# A minibinder for a Winogradskyella DUF1795 protein

The binder covers a stretch of β-strands on its target, where hydrophobic and polar side chains mix, along with neighbouring loops and helices. The target is a DUF1795 domain-containing protein from Winogradskyella, possibly a single domain of it, and the binder is a helical protein of 89 residues. All structures and outcomes described here come from model predictions, and none has been measured experimentally.

Target sequence: MKKLIFLFVLTFSFIAFSQVNKLNFEDVKFDIEVDESIYIHKKENSYFTETQSSAMQFNLLPKSYGELKKRMLESQKESYKEEIEINDVKMLLMRTTQVNDDVEYTIAIYCKEINTNSTLVLNSFYKTEEEKIMKPLIEKAVLSAKLKE

Starting binder: SEFEKELKELDKKLEKVKSLEELFKVMKSFFKVMQKYIDEHVEELSKFLKKIEPVLKKFKKEEGGSLEYAMLLSGYFFMKLIIEVYEPN

Predicted starting complex, target first:
Amino acid sequence: MKKLIFLFVLTFSFIAFSQVNKLNFEDVKFDIEVDESIYIHKKENSYFTETQSSAMQFNLLPKSYGELKKRMLESQKESYKEEIEINDVKMLLMRTTQVNDDVEYTIAIYCKEINTNSTLVLNSFYKTEEEKIMKPLIEKAVLSAKLKE
Amino acid sequence: SEFEKELKELDKKLEKVKSLEELFKVMKSFFKVMQKYIDEHVEELSKFLKKIEPVLKKFKKEEGGSLEYAMLLSGYFFMKLIIEVYEPN
């Protein structure tokens, strides 16, 4: 109960962000293909596993993919930032792992062009030992994501 | 200004953080301030985000493997991405 409340409170949304940048007078909604047999908890654009050990949160950033690529890749090459390609779709990936004696989580942020002036940003985490299961599910979701009419 | 007032209140709360739950509250409040003011005050917001980093580091050794810490760190990196995109070249 305390963990569920904590997780819901931590969910970040860009709805107000869109308002600030003139794209922001209505809630942004996405159509996303998420495996809801695994990510069973949904709130707005956030999806959580039953134990909440993995989450996905989708946001719209009112900056072009080209601008994000320039800012992220040219200034910090040692920060586990790269451009990848999944099914002929280019994305930016920022990936970091908590590494110490007890750290078991991977944090992965994907950025995908959604239209000329905006970028879809997926913020995700999962247990690193579960990567073979969780990473394909997350990548399928980000590939499928599009703005709802 | 209302921005300066809100940021001063966050500074006070951050100085008193003793737990991940308290850090959560500060980071959530900061995100709301960031959403309102990022276009006008990105430099000041960037400075505040940099104050959060050592507080996160303080908890890393004892809490680093916890779900709560992973969520806070994920939120920190997301806010950092936003700041980097909005900062002047």

The binder's third helix lies across the strands. The loop leading into it sits near target Q98 to V103, its far end reaches target R71 and K81, and the second helix touches the target's N-terminal segment. Substitutions are always in the binder, and each mutant is compared with the baseline, the best design up to that point.

## The third helix and its ends

L72Y+I82M is expected to be a weaker binder than the starting design. Neither original residue, both in the third helix, holds a steady contact with the target, and the mutant cannot be placed reliably. The contacts therefore offer no explanation, though the new side chains might disturb the binder's own packing.

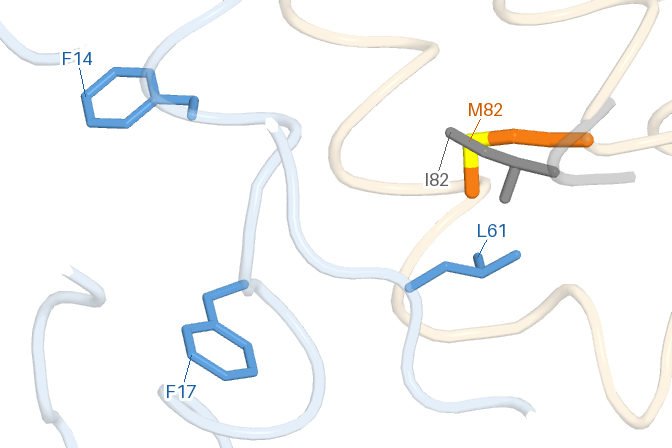
Binder I82M near target F14, F17 and L61, with the old side chain in gray, the new one in orange and target residues in blue. Only one of the repeated predictions is pictured each time, with dashes for its possible hydrogen bonds; the text follows the consensus of the predictions, so the two can differ.

With F78V+Y86F, the modelled interaction gets much weaker. Binder F78 normally rests against target N59 and V121 on the strands, while Y86 lies against target K63. Valine has less reach than phenylalanine, and Y86F removes a hydroxyl. Either could matter, and no dependable bound structure emerges to separate them.

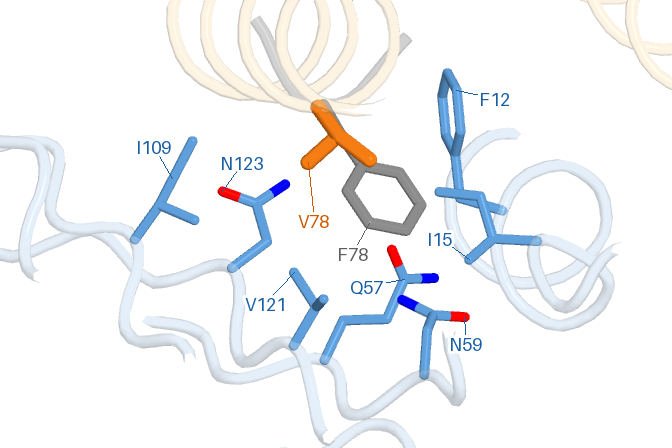
Binder F78V among target F12, I15, Q57, N59, I109, V121 and N123.

S66T+F78K also weakens the modelled interaction. Binder S66, in the loop, only grazes target Y105, whereas lysine at 78 swaps an aromatic ring for a flexible, charged chain. Burying that charge beside target V121 would plausibly be costly, but the mutant's position is uncertain.

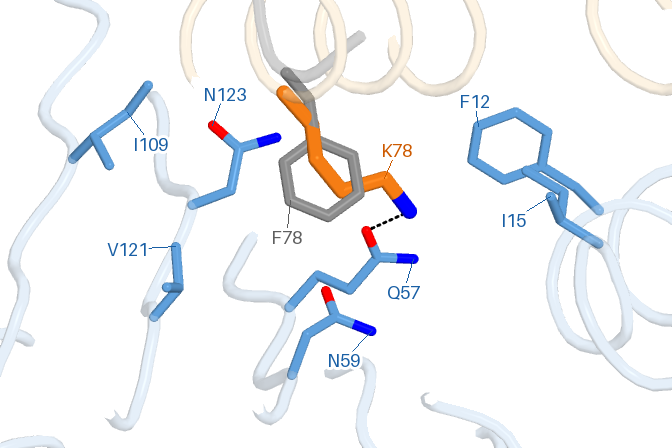
Binder F78K among target F12, I15, Q57, N59, I109, V121 and N123.

G65S+Y86R is expected to be a much weaker binder. In the baseline, binder G65 brushes target Q98, D102, V103 and Y105. Serine restricts that loop's backbone, while arginine at 86 puts a positive charge where a ring lay against target K63. Repulsion there is one possible reason the mutant finds no settled placement.

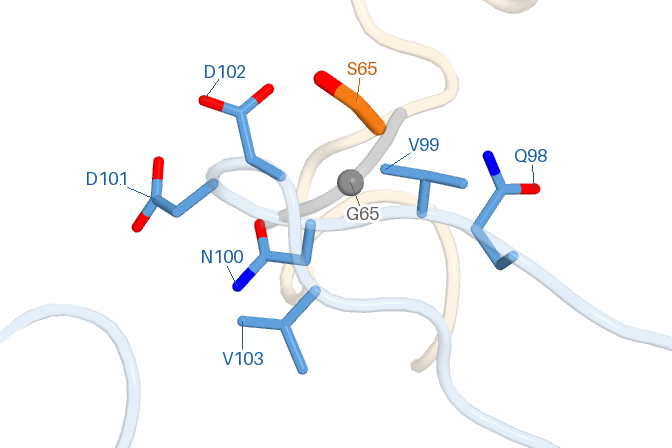
Binder G65S beside the target stretch from Q98 to V103.

The modelled interaction gets weaker with L73F+P88R. Binder L73 fits against target Q98 and I107, and P88, in the tail, makes only glancing contact with target R71. The larger ring may crowd the strands, or the added arginine may repel R71. Without a trustworthy complex, both remain conjecture.

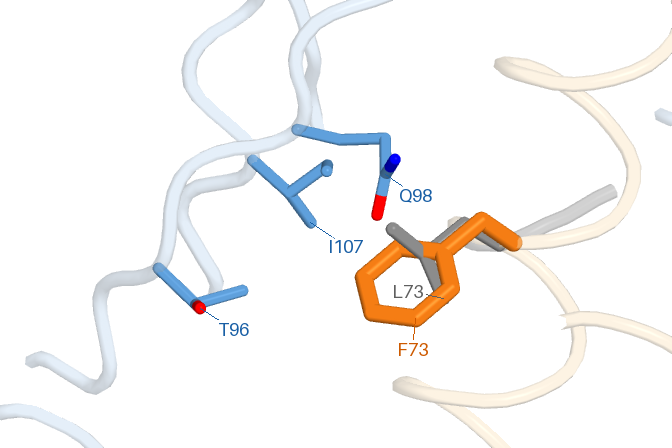
Binder L73F with target T96, Q98 and I107.

E84N+E87K leaves the modelled interaction about the same. Binder E84 gives up its salt bridge to target K81, and N84 instead makes a backbone hydrogen bond to target R71. Position 87 keeps its own backbone bond to R71 despite the charge reversal. The binder shifts, and its M71 loses contact with target L7. The two acids appear dispensable in this setting, but the starting design remains the baseline.

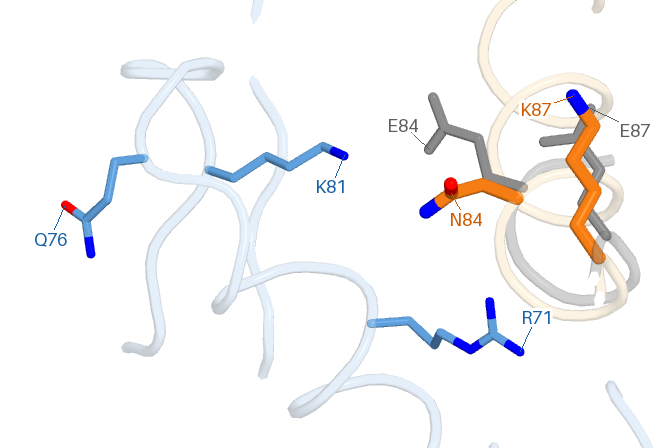
Binder E84N and E87K with target R71, Q76 and K81.

## The strand face and the second helix

L20M+S74E is expected to bind much more weakly. Binder L20, in the second helix, has no lasting target contact. S74 sits against target I107 and hydrogen-bonds to target N123 through both backbone and side chain. The mutant has no credible bound arrangement, perhaps because a long, charged glutamate cannot fit where serine did.

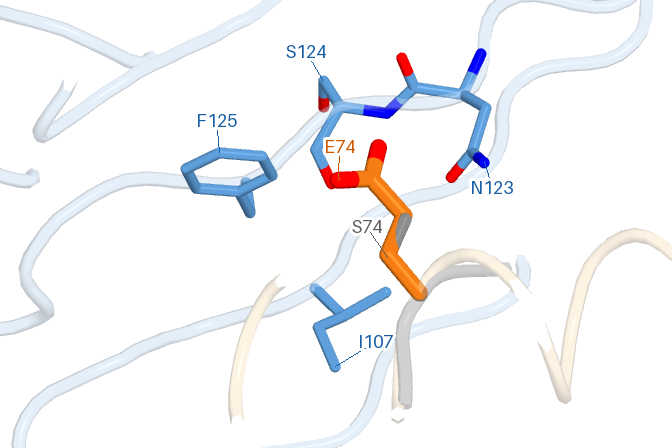
Binder S74E, laid onto the baseline's pose, with target I107, N123, S124 and F125.

For F78N+E87Q, the modelled interaction again gets much weaker, and the binder's placement is unclear. Asparagine offers target N59 and V121 a small polar group in place of a broad hydrophobic ring. Since binder E87 bonds to target R71 through backbone and has already tolerated lysine, position 78 is the likelier cause.

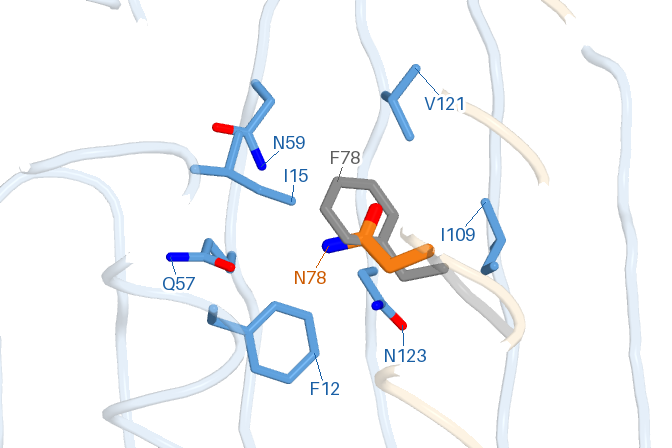
Binder F78N among target F12, I15, Q57, N59, I109, V121 and N123.

S66M+F78S is likewise expected to be a far weaker binder. Methionine adds bulk at a loop position that hardly reaches target Y105, and serine removes the ring that covered target N59 and V121. No reliable complex is obtained, but an unfilled space at 78 would fit the earlier results.

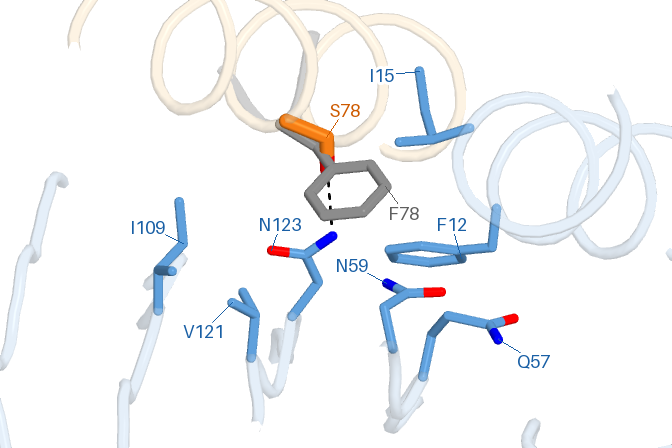
Binder F78S among target F12, I15, Q57, N59, I109, V121 and N123.

D39I+Y69M is expected to bind about as well as the baseline and is not kept. In the second helix, D39 skims target V20 and N21, and I39 skims only N21. In the third, M69 retains just a trace of the contact Y69 made with target Q98. Binder F24, K28 and Q35 gain contacts with target L4, T11 and F14 respectively, while binder M71 loses target L7. These gains and losses may cancel.

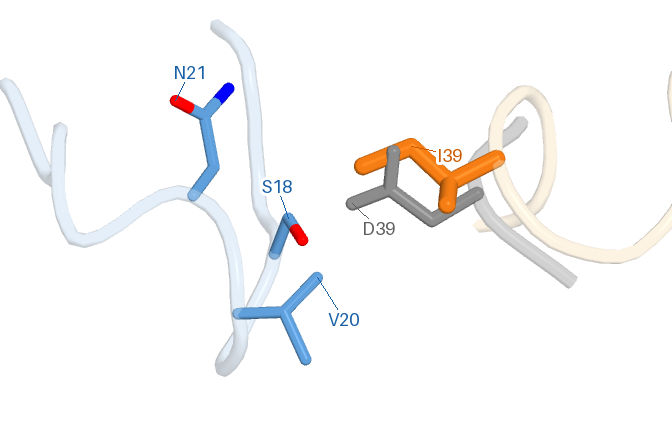
Binder D39I near target S18, V20 and N21.

L67I+F78W makes the modelled interaction weaker. Binder L67 starts the third helix and contacts target Q52, S53, Y105 and F125, and isoleucine changes its shape by branching closer to the backbone. Tryptophan keeps position 78 aromatic but enlarges it. The mutant's placement is unresolved, so a need for phenylalanine's particular shape is only an inference.

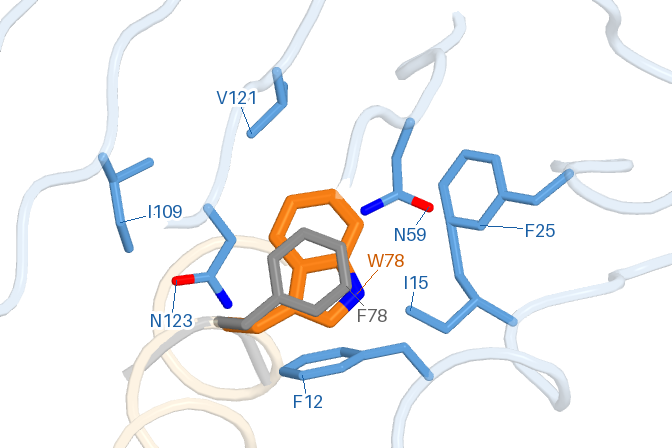
Binder F78W among target F12, I15, F25, N59, I109, V121 and N123.

A much weaker binder is expected from I38V+S74H, for which no convincing complex forms. Binder I38, in the second helix, makes no steady target contact. Histidine at 74 brings a ring into the space serine occupied against target I107 and N123. Together with the glutamate result, this suggests there is little room there.

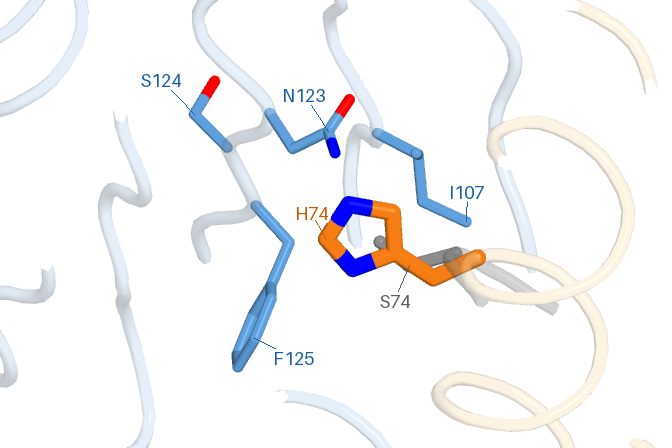
Binder S74H with target I107, N123, S124 and F125.

Y69F+L81I looks conservative, yet the modelled interaction gets weaker. Binder Y69 lies against target Q98, and L81 against target M72 and V121. The mutant cannot be positioned with confidence. Because position 69 accepted methionine in another pairing, the altered branching at 81 is somewhat more suspect.

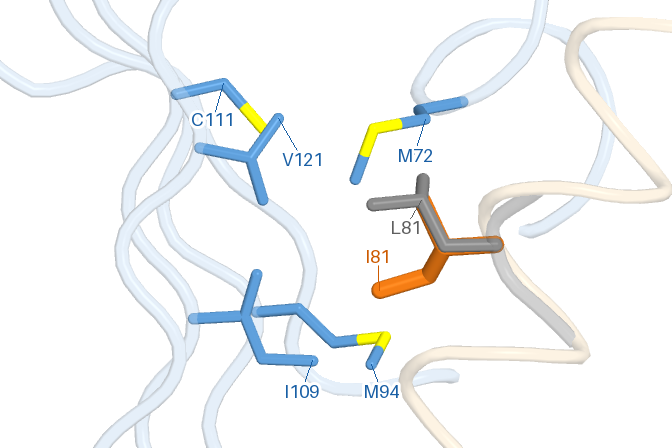
Binder L81I, laid onto the baseline's pose, with target M72, M94, I109, C111 and V121.

## The second helix and the connecting loop

K28Q+G65S is expected to be a stronger binder and becomes the baseline. Position 28 has no steady target contact before or after, and S65 only lightly touches target N100. However, the binder shifts: its G64 gains a backbone hydrogen bond to target D101, and its S66 settles against target N100 and V103. Binder S74 loses its side-chain bond to target N123.

A closer fit between the loops may explain the gain, though neither substitution is isolated. The result also points to Y86R as the likelier problem in the earlier mutant containing G65S.

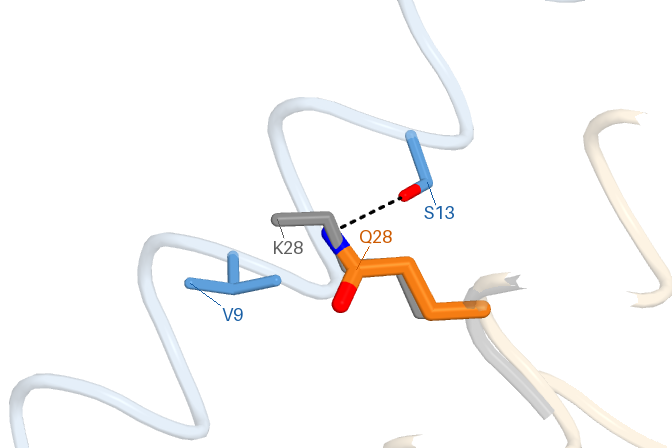
Binder K28Q near target V9 and S13.

K36Q+L67P strengthens the modelled interaction further and is carried forward. Position 36, in the second helix, stays clear of steady target contact. Binder L67 was pressed against target Y105 and F125, whereas P67 only brushes these two, Q52 and S53. The binder moves again, bringing its F31 onto target F12, while its K60 and S66 lose their contacts with target N100 and G64 loses its bond to target D101.

These contacts do not readily explain an improvement. Proline often suits the first turn of a helix, so it may help fix the local backbone.

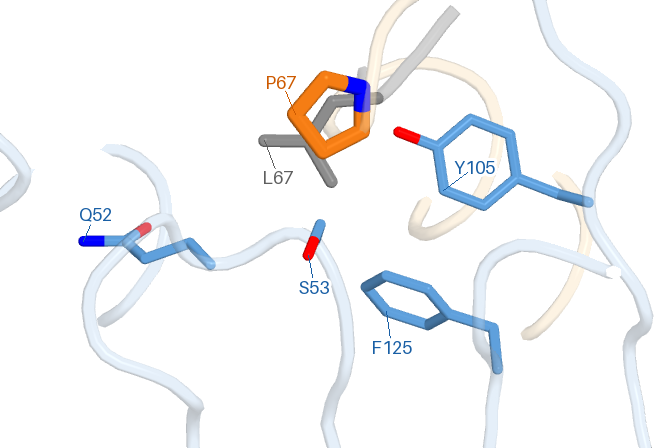
Binder L67P with target Q52, S53, Y105 and F125.

With D39V+S66T, the modelled interaction gets stronger, and this mutant takes over as the baseline. Binder D39 only grazed target S18 and Q19, but V39 sits against target N21. T66, like the serine before it, just reaches target Y105, and binder G64 gains a backbone hydrogen bond to target N100. Both new contacts may contribute. Isoleucine at 39 brought no net gain in an earlier pairing, so hydrophobicity alone is not an established explanation.

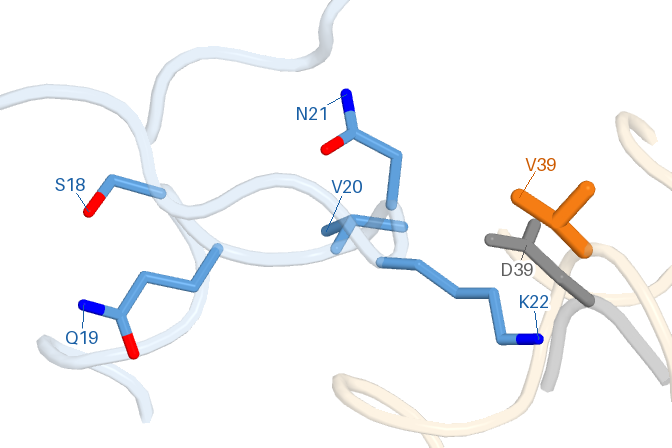
Binder D39V beside target S18, Q19, V20, N21 and K22.

## The third helix from the strands to target K81

S74D+E84R is expected to be a much weaker binder, with no well-defined placement. Binder S74 still rests on target I107 and makes a backbone bond to target N123, so aspartate would bring charge into a close-fitting site. Binder E84 has a backbone bond to target R71 and a salt bridge to target K81, and arginine would face both with a like charge. Either substitution could be responsible.

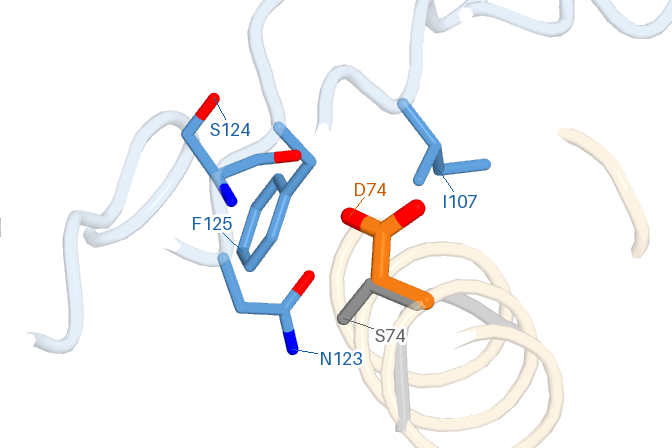
Binder S74D, laid onto the baseline's pose, with target I107, N123, S124 and F125.

L73I+E84F makes the modelled interaction much weaker. Binder I73 keeps leucine's contacts with target Q98 and I107. F84 retains the backbone bond to target R71 and lies against R71 and S75, but the salt bridge to target K81 is gone. Binder M71 gains target F48 and N89 hydrogen-bonds to target R71, while G64 loses its bond to target N100. The contacts do not account for so large a drop, especially as an earlier mutant lost the same salt bridge without apparent cost.

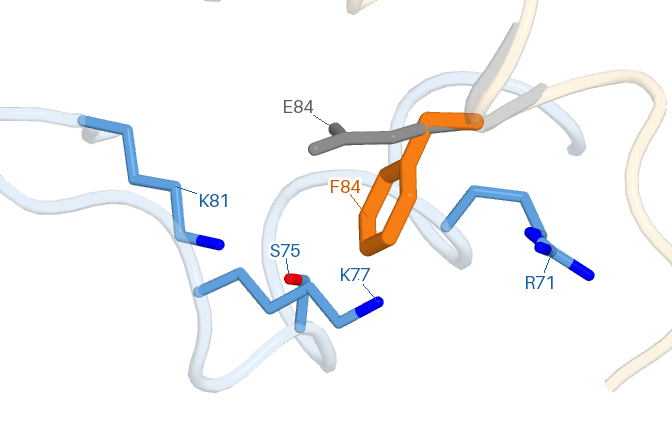
Binder E84F with target R71, S75, K77 and K81.

## The complete interface

The best design carries K28Q+K36Q+D39V+G65S+S66T+L67P. It is expected to be a much stronger binder than the starting design, and its interface is predicted with confidence.

Final binder: SEFEKELKELDKKLEKVKSLEELFKVMQSFFKVMQQYIVEHVEELSKFLKKIEPVLKKFKKEEGSTPEYAMLLSGYFFMKLIIEVYEPN

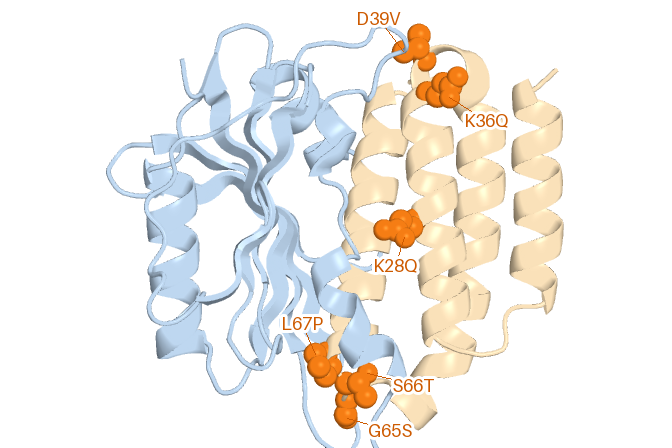
The final complex, with the target in pale blue, the binder in pale orange and side chains that differ from the start as orange spheres.

Because substitutions come in pairs, preferences at single positions are inferred. Along the third helix, the predictions favor a hydrophobic face with small residues at its tight spots. Binder A70 lies on target Y105 and F125, M71 on F125, L73 on Q98 and I107, and F77 on M94 and T96. Further along, binder L81 meets target M72, V85 meets K63 and L68, and Y86 meets K63. The clearest preferences are phenylalanine at 78, over target N59 and V121, and a small, uncharged serine at 74, against target I107 and N123.

Around that face, the predictions favor serine, threonine and proline at binder 65 to 67. In this arrangement, binder S65 hydrogen-bonds to the backbone of target D102 and V103, and G64 bonds to target N100. The second helix contributes F31 against target F14 and V39 against target N21, with glutamines at 28 and 36. Binder E84 and E87 form salt bridges with target K81 and R71, although these charges seem less essential than the central packing.

The predictions argue against larger or charged residues at 74 and against every replacement tried at 78, whether smaller, charged or bulkier. They also suggest caution in reshaping the leucines at 73 and 81, replacing Y86, or putting arginine or phenylalanine at 84.